# Redesigning a minibinder against an ascorbate-specific PTS EIIA component

The target is the ascorbate-specific PTS system EIIA component from Anaerolineaceae.

Target sequence: MRVSYETIGNYMFKKENILTKVKAGNWTEAIRIAGGLLESSGSITSKYTDAMIDAVKEMGPYMVILPHFALAHAAPSKEVLKDDFALITLEEPVLFGVPNDPVYIILALCAKDGKSHMDSLAKIAKVLMEENTIQEMIDAKTPQEILDITEKHLL

Starting binder sequence: MLTREERRKKARERLVKTLGVKLESFTPKELKKLKKKGKKPLNFLVKNLDDEQLEEIEEIEITFKKNGKIKNIKFHLKN

In silico complex, binder last:
Amino acid sequence: MRVSYETIGNYMFKKENILTKVKAGNWTEAIRIAGGLLESSGSITSKYTDAMIDAVKEMGPYMVILPHFALAHAAPSKEVLKDDFALITLEEPVLFGVPNDPVYIILALCAKDGKSHMDSLAKIAKVLMEENTIQEMIDAKTPQEILDITEKHLL
Amino acid sequence: MLTREERRKKARERLVKTLGVKLESFTPKELKKLKKKGKKPLNFLVKNLDDEQLEEIEEIEITFKKNGKIKNIKFHLKN
């Protein structure tokens, strides 16, 4: 039996890994909140959250990859315990100091190895490159609405 | 030594030339539109894959459903 992995791709996010309309005073705080979800899920250590913040400081605009949307990830390391995603949306946007500002959405990604990393990026591309997905996520009021949006595009 | 941005630009140019769009009963007009649409996810992937992954990839194939949504993204690796 061949299992459809687009349907199983609703495991892209667990509801507990999503927070909507979060308050954060700056981009560092926003990434700590998103990283905190991955830490609470047992997917990363706090050192990996620090690494994601350091990556933004070193690489600058690479993290804000679409208007209003930042992807937080760092190089593979022992601080990643399992593959996971976390997503937050912000009540008030934050500035990264780049042309795609202001940012309302932070997606945090961790992957144990290169194959998992590539697969995770492909899932993100599939969901987020569809028309209006970013705006739908900005407008979402609950984690369930985020899940519904992502499930719609993974199927 | 090339900068990160220069490496990404070079990788994007290479992968655009080999970007495969898997066809399921699409007209030539639809195919042209879908190839344009495939550039956005390609650019996203090139920006977020690391150098070792980009070097390993021979081709990125994007398959579209008839409704124009992405069905699948497949990486073809070098031998």
């Amino acid at each position: 039996m061949r299992v459809s992995y687009e349907t199983i791709g609703n495991y892209m996010f667990k509801k507990e890994n999503i927070l909507t309309k979060v308050k954060a005073g700056n981009w560092t705080e926003a990434i700590r909140i998103a990283g905190g979800l991955l830490e609470s899920s047992g997917s990363i250590t706090s050192k990996y959250t620090d690494a994601m913040i350091d990556a933004v400081k070193e690489m600058g605009p690479y993290m804000v990859i679409l208007p209003h949307f930042a992807l937080a990830h760092a190089a593979p390391s022992k601080e990643v315990l399992k593959d996971d995603f976390a997503l937050i949306t912000l009540e008030e946007p934050v500035l990264f100091g780049v042309p795609n500002d202001p940012v309302y959405i932070i997606l945090a990604l961790c992957a144990k190895d290169g194959k998992s990393h590539m697969d995770s990026l492909a899932k993100i591309a599939k969901v987020l490159m569809e028309e209006n997905t970013i705006q739908e996520m900005i407008d979402a009021k609950t984690p369930q609405e985020i899940l519904d949006i992502t499930e719609k595009h993974l199927l | 030594m090339l900068t990160r941005e220069e490496r990404r630009k070079k990788a994007r140019e290479r992968l655009v030339k080999t970007l495969g769009v898997k066809l399921e009963s699409f007209t030539p007009k639809e195919l042209k539109k879908l190839k344009k649409k495939g550039k956005k996810p390609l650019n996203f992937l090139v920006k977020n894959l690391d150098d070792e992954q980009l070097e390993e990839i021979e081709e990125i194939e994007i398959t579209f459903k008839k409704n124009g949504k992405i069905k699948n993204i497949k990486f073809h690796l070098k031998n």

Every structure and binding outcome described here is a computational prediction, not a measurement.

Trial 1. With I57V/K65Y, predicted affinity falls sharply. In the starting design, the binder's loop residue Ile57 rests against target Met118, and Lys65, in another loop, hydrogen-bonds to the backbone of target Leu155. The variant has no reliably modelled binding position. Valine may be too short, or tyrosine a poor substitute for a flexible hydrogen-bond donor.

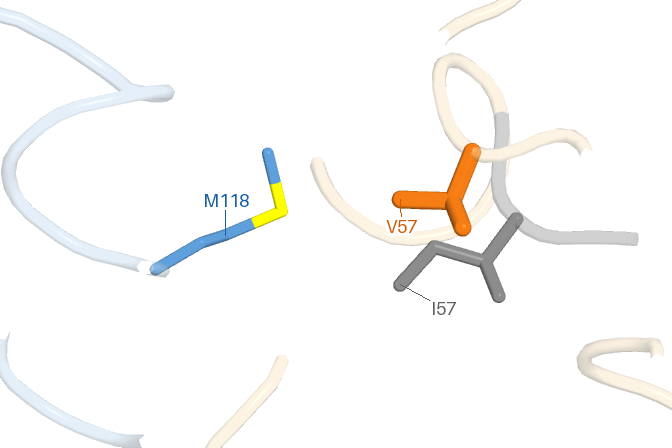
I57V beside target Met118, with the old side chain in gray, the new one in orange and target residues in blue. Only one of the repeated predictions is pictured each time, with dashes for its possible hydrogen bonds; the text follows the consensus of the predictions, so the two can differ.

Trial 2. E5K/F44K/K65H gives a much lower predicted affinity. Phe44, on the binder's second helix, had occupied a hydrophobic patch formed by target Ile65, Leu71, Leu121, Ile124, Ala125 and Met129. Putting a charge there is probably costly. The other swaps also alter hydrogen-bond partners of target Tyr62 and Leu155, and no dependable complex emerges to separate the effects.

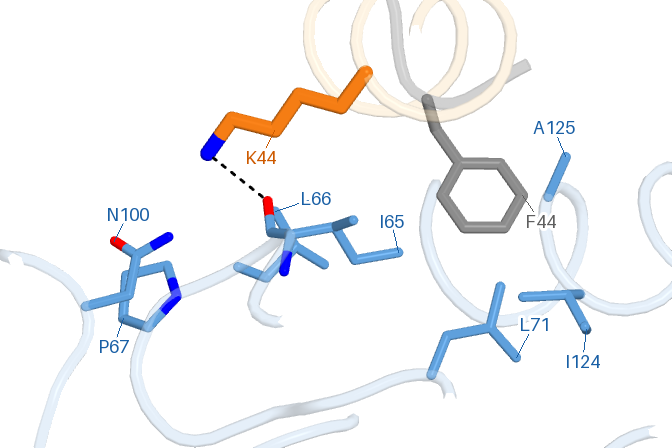
F44K with target residues including Ile65, Leu71, Ile124 and Ala125.

Trial 3. Predicted affinity drops steeply with F44E/K69Q/K71Y. Binder Lys69 had lain against target Glu130, while Lys71, in the third strand, made a backbone hydrogen bond to target Lys126. The new placement is uncertain, but the hydrophobic patch seems unlikely to welcome a negative charge at 44 any more than a positive one.

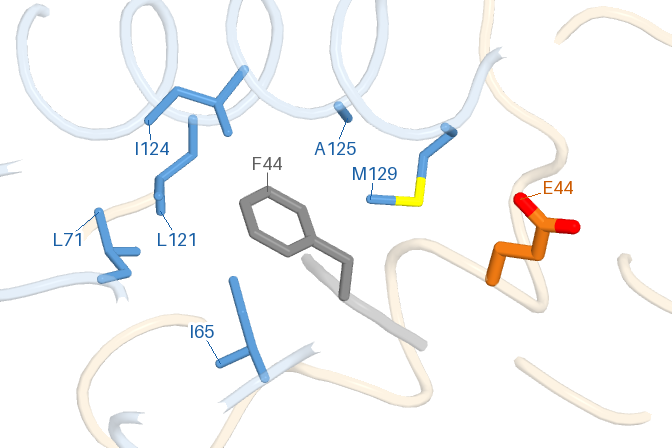
F44E overlaid on the earlier design's pose, with target Ile65, Leu71, Leu121, Ile124, Ala125 and Met129.

Trial 4. For Q53A/K69F, predicted affinity is far lower. Gln53, on the binder's third helix, had hydrogen-bonded to target His117 and the backbone of Gly114 while touching Met118. Alanine cannot make those side-chain bonds, and phenylalanine removes a positive charge beside target Glu130. Either could explain why the model finds no convincing fit.

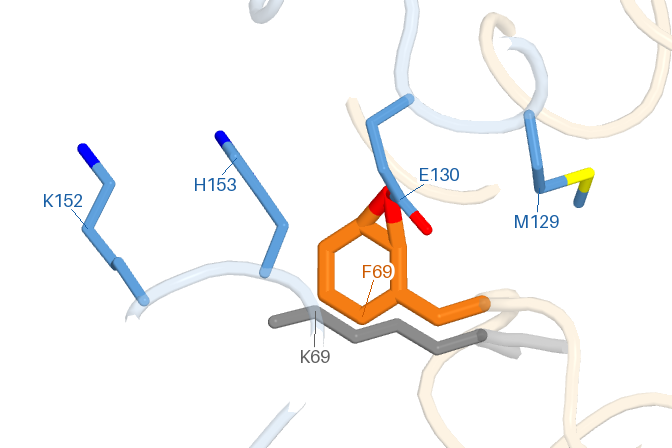
K69F near target Met129, Glu130, Lys152 and His153.

Trial 5. K40W/K71Y lowers predicted affinity greatly. Lys40, on the binder's second helix, had leaned on target Met129, where a rigid tryptophan may be too bulky. Tyrosine at 71 also appeared in trial 3, but without a trustworthy complex or a lone swap, its role stays open.

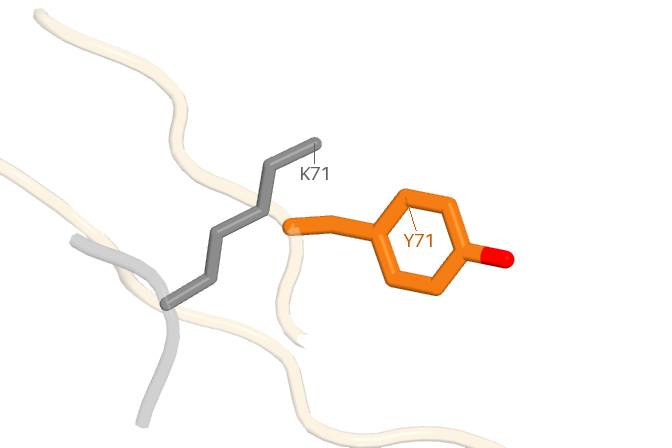
K71Y overlaid on the earlier design's pose, with no target residue close enough to draw.

Trial 6. With K47E/N48M/Q53E, predicted affinity rises sharply. On the binder's second helix, Lys47 had no stable partner, whereas Glu47 reaches target Tyr62. Asn48 had hydrogen-bonded to target His73 and touched Leu121; Met48 gives up that bond and lies against Ile65, Leu71 and Leu121. Binder Glu53 keeps the hydrogen bond to target His117 and sits against Gly114 and Met118. A flexible, nonpolar methionine plausibly suits the hydrophobic patch, though no swap can be credited alone. All three are carried forward.

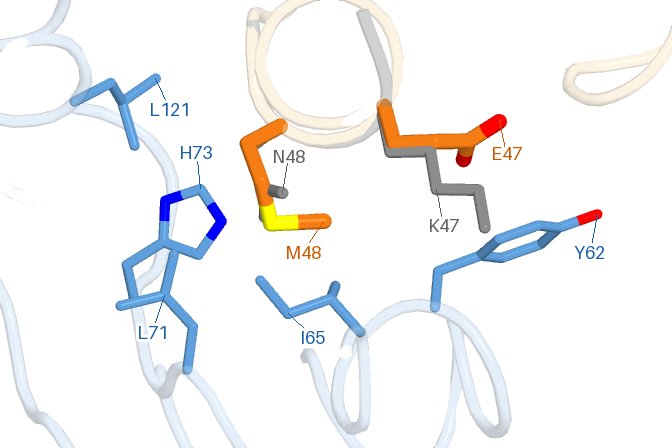
N48M and K47E with target Tyr62, Ile65, Leu71, His73 and Leu121.

Trial 7. E5N/F44Y/L45V leaves predicted affinity far below that of the best design so far. Binder Glu5 had only grazed target Tyr62, so the second-helix swaps are likelier causes. Tyrosine brings a polar hydroxyl to the hydrophobic patch, and valine shortens a side chain that met target Leu121. No binding position is modelled with confidence.

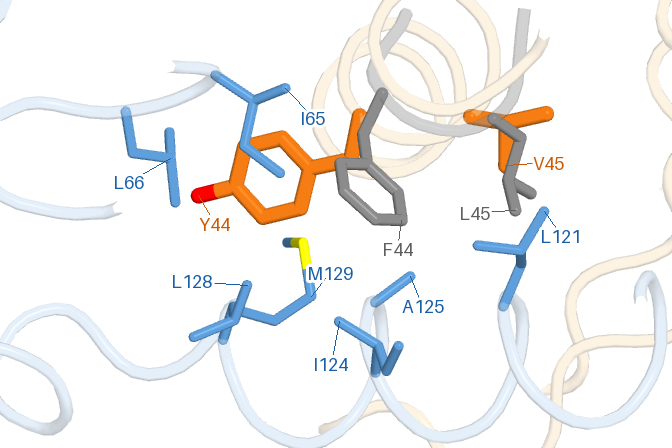
F44Y and L45V with target residues including Ile65, Leu121, Ile124 and Met129.

Trial 8. Predicted affinity falls a long way with R4W/M48F. Trp4, on the binder's first helix, touches target Tyr62 just as arginine did. Phe48, however, leaves target Leu71 and reaches Ile124 and Ala125. The binder shifts, and its Phe44 trades target Ile65, Leu71 and Leu121 for Leu66 and Leu128. The new ring appears to crowd Phe44 out of its site.

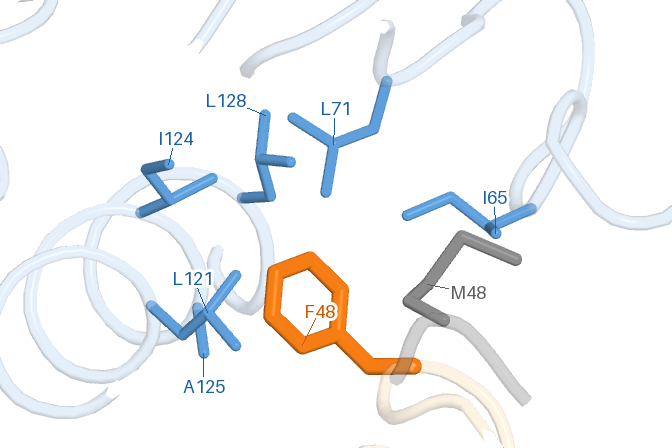
M48F with the old binder overlaid on the new pose, near target Ile65, Leu71, Leu121, Ile124, Ala125 and Leu128.

Trial 9. F44Y/M48L brings a large fall in predicted affinity. Binder Leu48 retains methionine's contacts with target Ile65, Leu71 and Leu121, but Tyr44 keeps only Met129 from the patch that phenylalanine covered. This points to the added hydroxyl as the problem, consistent with trial 7, although leucine may contribute.

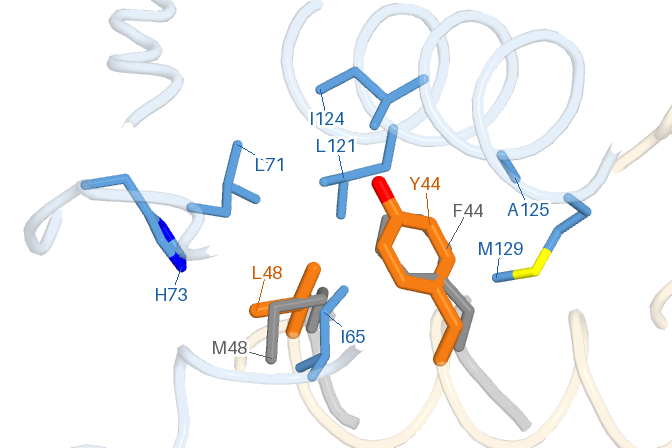
M48L and F44Y with target residues including Ile65, Leu71, Leu121 and Met129.

Trial 10. With P41L/E53L/I70Y, predicted affinity is much lower. Binder Pro41, on the second helix, had touched target Met129, and the loop residue Ile70 had touched target Lys126. Both become bulkier, while leucine at 53 cannot hydrogen-bond to target His117. The complex is too uncertain to show which matters most.

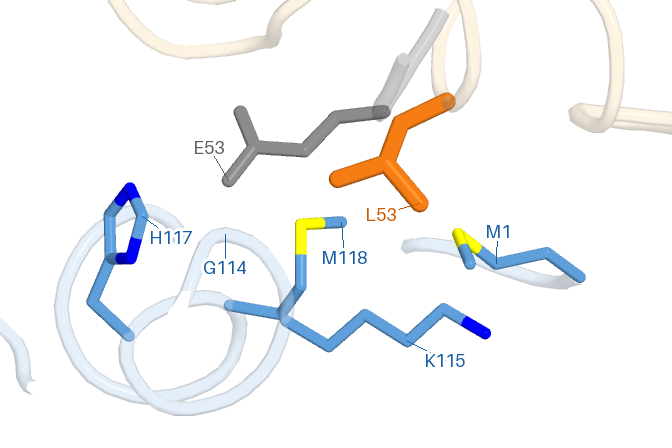
E53L near target Gly114, Lys115, His117 and Met118.

Trial 11. Predicted affinity declines steeply with E47F/L49Y. Binder Glu47 had met target Tyr62, and the loop residue Leu49 had nestled against target Met118 and Leu121. Aromatic rings may be too large for these spots, but no reliable placement is available to confirm it.

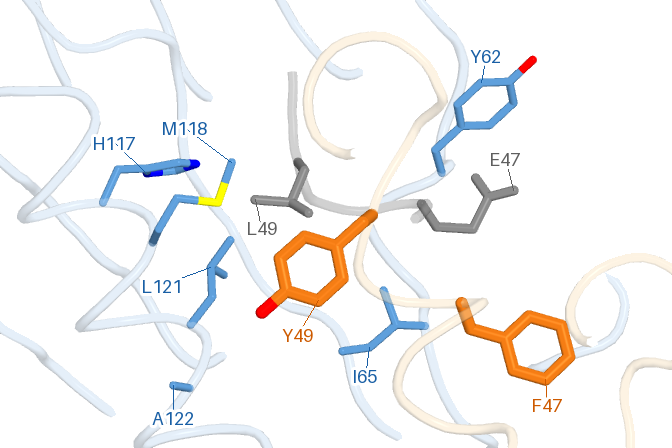
L49Y and E47F with target residues including Tyr62, Met118 and Leu121.

Trial 12. L23A/S25G raises predicted affinity. Both positions lie in a binder loop, and neither holds a lasting contact with the target before or after. The contacts do not explain the gain, which might reflect a change in the loop's shape. Both swaps join the best design so far.

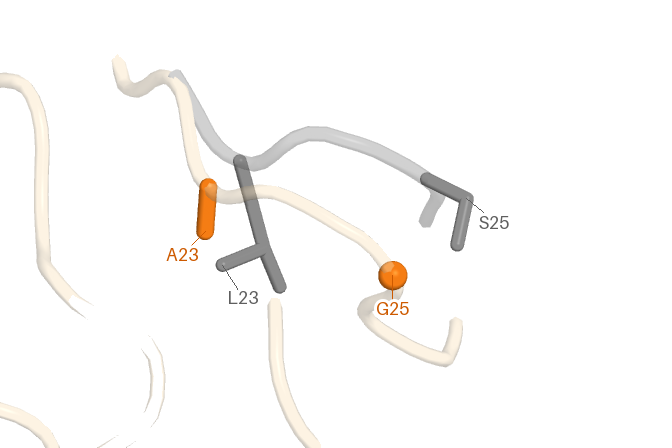
L23A and S25G, with no target residue close enough to draw.

Trial 13. For K40R/E53K, predicted affinity is lower. Binder Arg40 adds hydrogen bonds to the backbone of target Leu128 and Met129 and touches Glu131. Binder Lys53 stays against target Gly114 and Met118 but loses His117, and contacts with target Glu130 and Met118 disappear at binder Lys69 and Leu77, respectively. These losses seem to outweigh the new bonds.

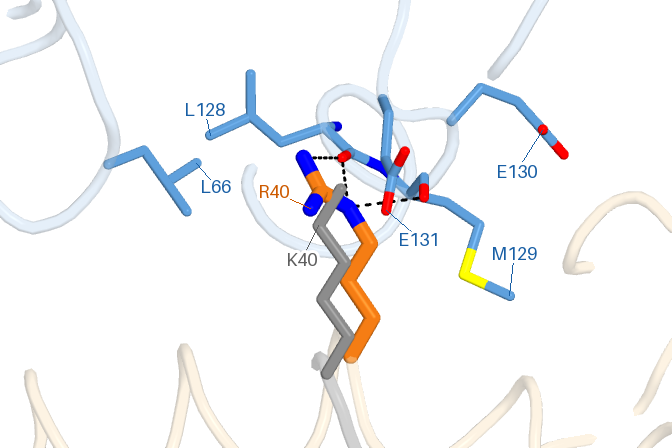
K40R with target Leu66, Leu128, Met129, Glu130 and Glu131.

Trial 14. Predicted affinity rises with P41V/K71A. Binder Val41 touches target Met129 as proline did, and Ala71 preserves the backbone hydrogen bond to target Lys126, which needs no long side chain. Elsewhere, binder Lys37 gains a salt bridge with target Glu130, while binder Phe75 loses target Ala122. A small adjustment of the second helix may enable that salt bridge, but the swaps are not tested separately. Both are kept.

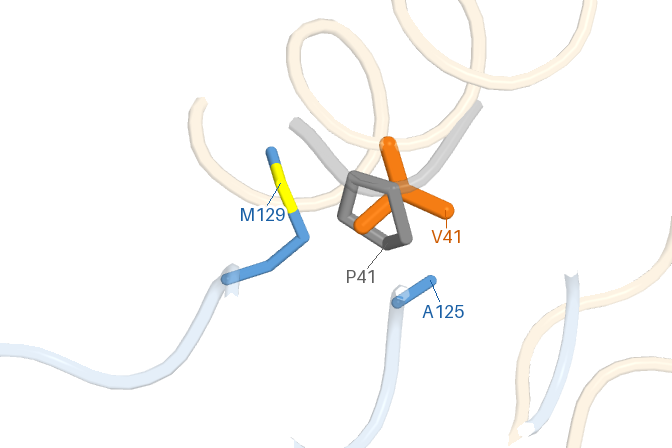
P41V beside target Ala125 and Met129.

Trial 15. R4T/L45V/E53I lowers predicted affinity. Binder Thr4 no longer reaches target Tyr62, Val45 only brushes target Leu121, and Ile53 loses the hydrogen bond to target His117. Binder Phe44 also slips off target Leu71 and Leu121. Binder Met48 gains a backbone hydrogen bond to target His117 but leaves Met63, suggesting a looser fit overall.

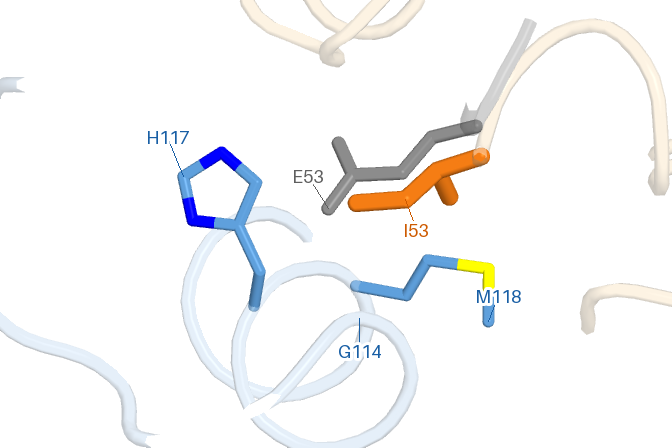
E53I with target Gly114, His117 and Met118.

Trial 16. With L49E/L77F, predicted affinity falls. Binder Glu49 still touches target Met118 and Leu121, and Phe77, in the third strand, still meets Met118. However, the unchanged binder Glu53 loses target His117. A carboxylate at 49 probably suits its nonpolar neighbors poorly and may repel Glu53.

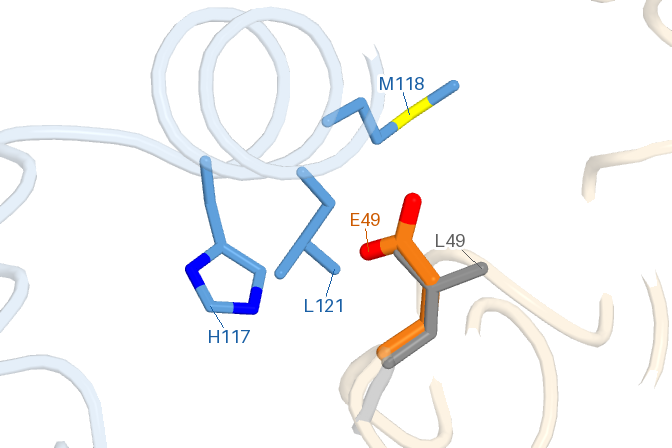
L49E with target His117, Met118 and Leu121.

Trial 17. Predicted affinity is far lower with V41H/E53Q. Binder His41 still touches target Met129, but Gln53 retains only target Met118. The salt bridge from binder Lys37 to target Glu130 breaks, and binder Phe44 slides from target Leu71 and Leu121 toward Leu66 and Leu128. Glutamine could bond to target His117 in the starting design, so the bulkier histidine at 41 may be what displaces the helix.

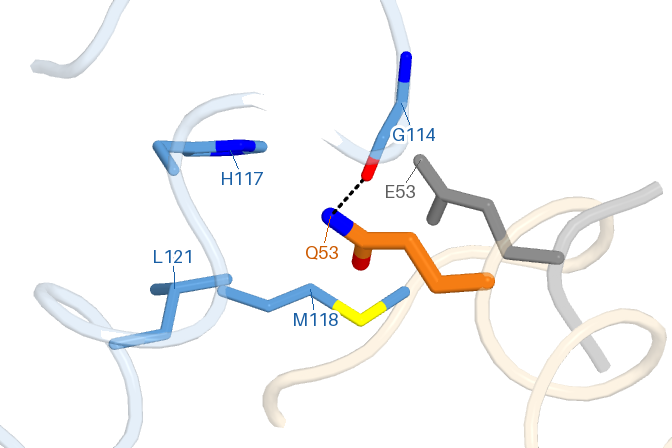
E53Q with target Gly114, His117, Met118 and Leu121.

The best design overall comes from trial 14 and carries L23A/S25G/P41V/K47E/N48M/Q53E/K71A. Its predicted affinity is much higher than the starting design's, and its interface is modelled with confidence.

Final binder sequence: MLTREERRKKARERLVKTLGVKAEGFTPKELKKLKKKGKKVLNFLVEMLDDEELEEIEEIEITFKKNGKIANIKFHLKN

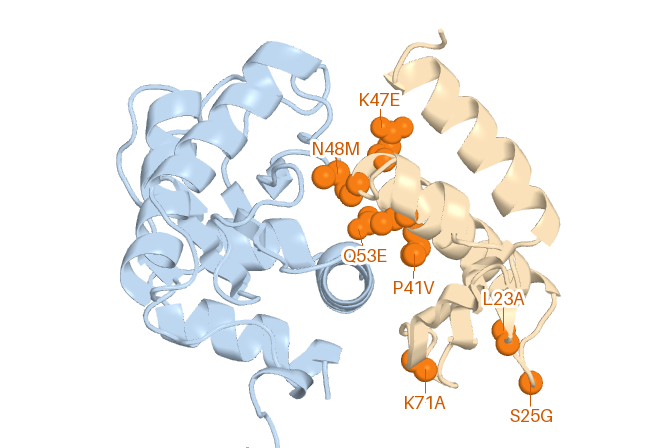
The whole final complex, with the target in pale blue, the binder in pale orange and side chains that differ from the start as orange spheres.

The predictions favor a nonpolar core on the binder's second helix. Phe44 covers target Ile65, Leu71, Leu121, Ile124 and Ala125, while a flexible Met48 meets target Tyr62, Met63, Leu71 and Leu121. Leu45 and a compact Val41 support them against target Leu121 and Met129, respectively. Binder Leu49, Ile57, Phe75 and Leu77 provide hydrophobic cover for target Met118.

Around this core, the predictions favor a hydrogen-bonding side chain at binder position 53, here glutamate, facing target His117. They also favor binder Lys37 paired with target Glu130, and backbone hydrogen bonds from binder positions 70 and 71 to target Glu130 and Lys126, with alanine sufficient at 71.

The changes to avoid are a charge or hydroxyl at binder position 44, an aromatic ring at 48, bulkier residues at 41, a shorter one at 45, a charge or ring at 49, and anything that costs position 53 its bond to target His117. Each appeared alongside other swaps, so these cautions are inferences from the combined predictions.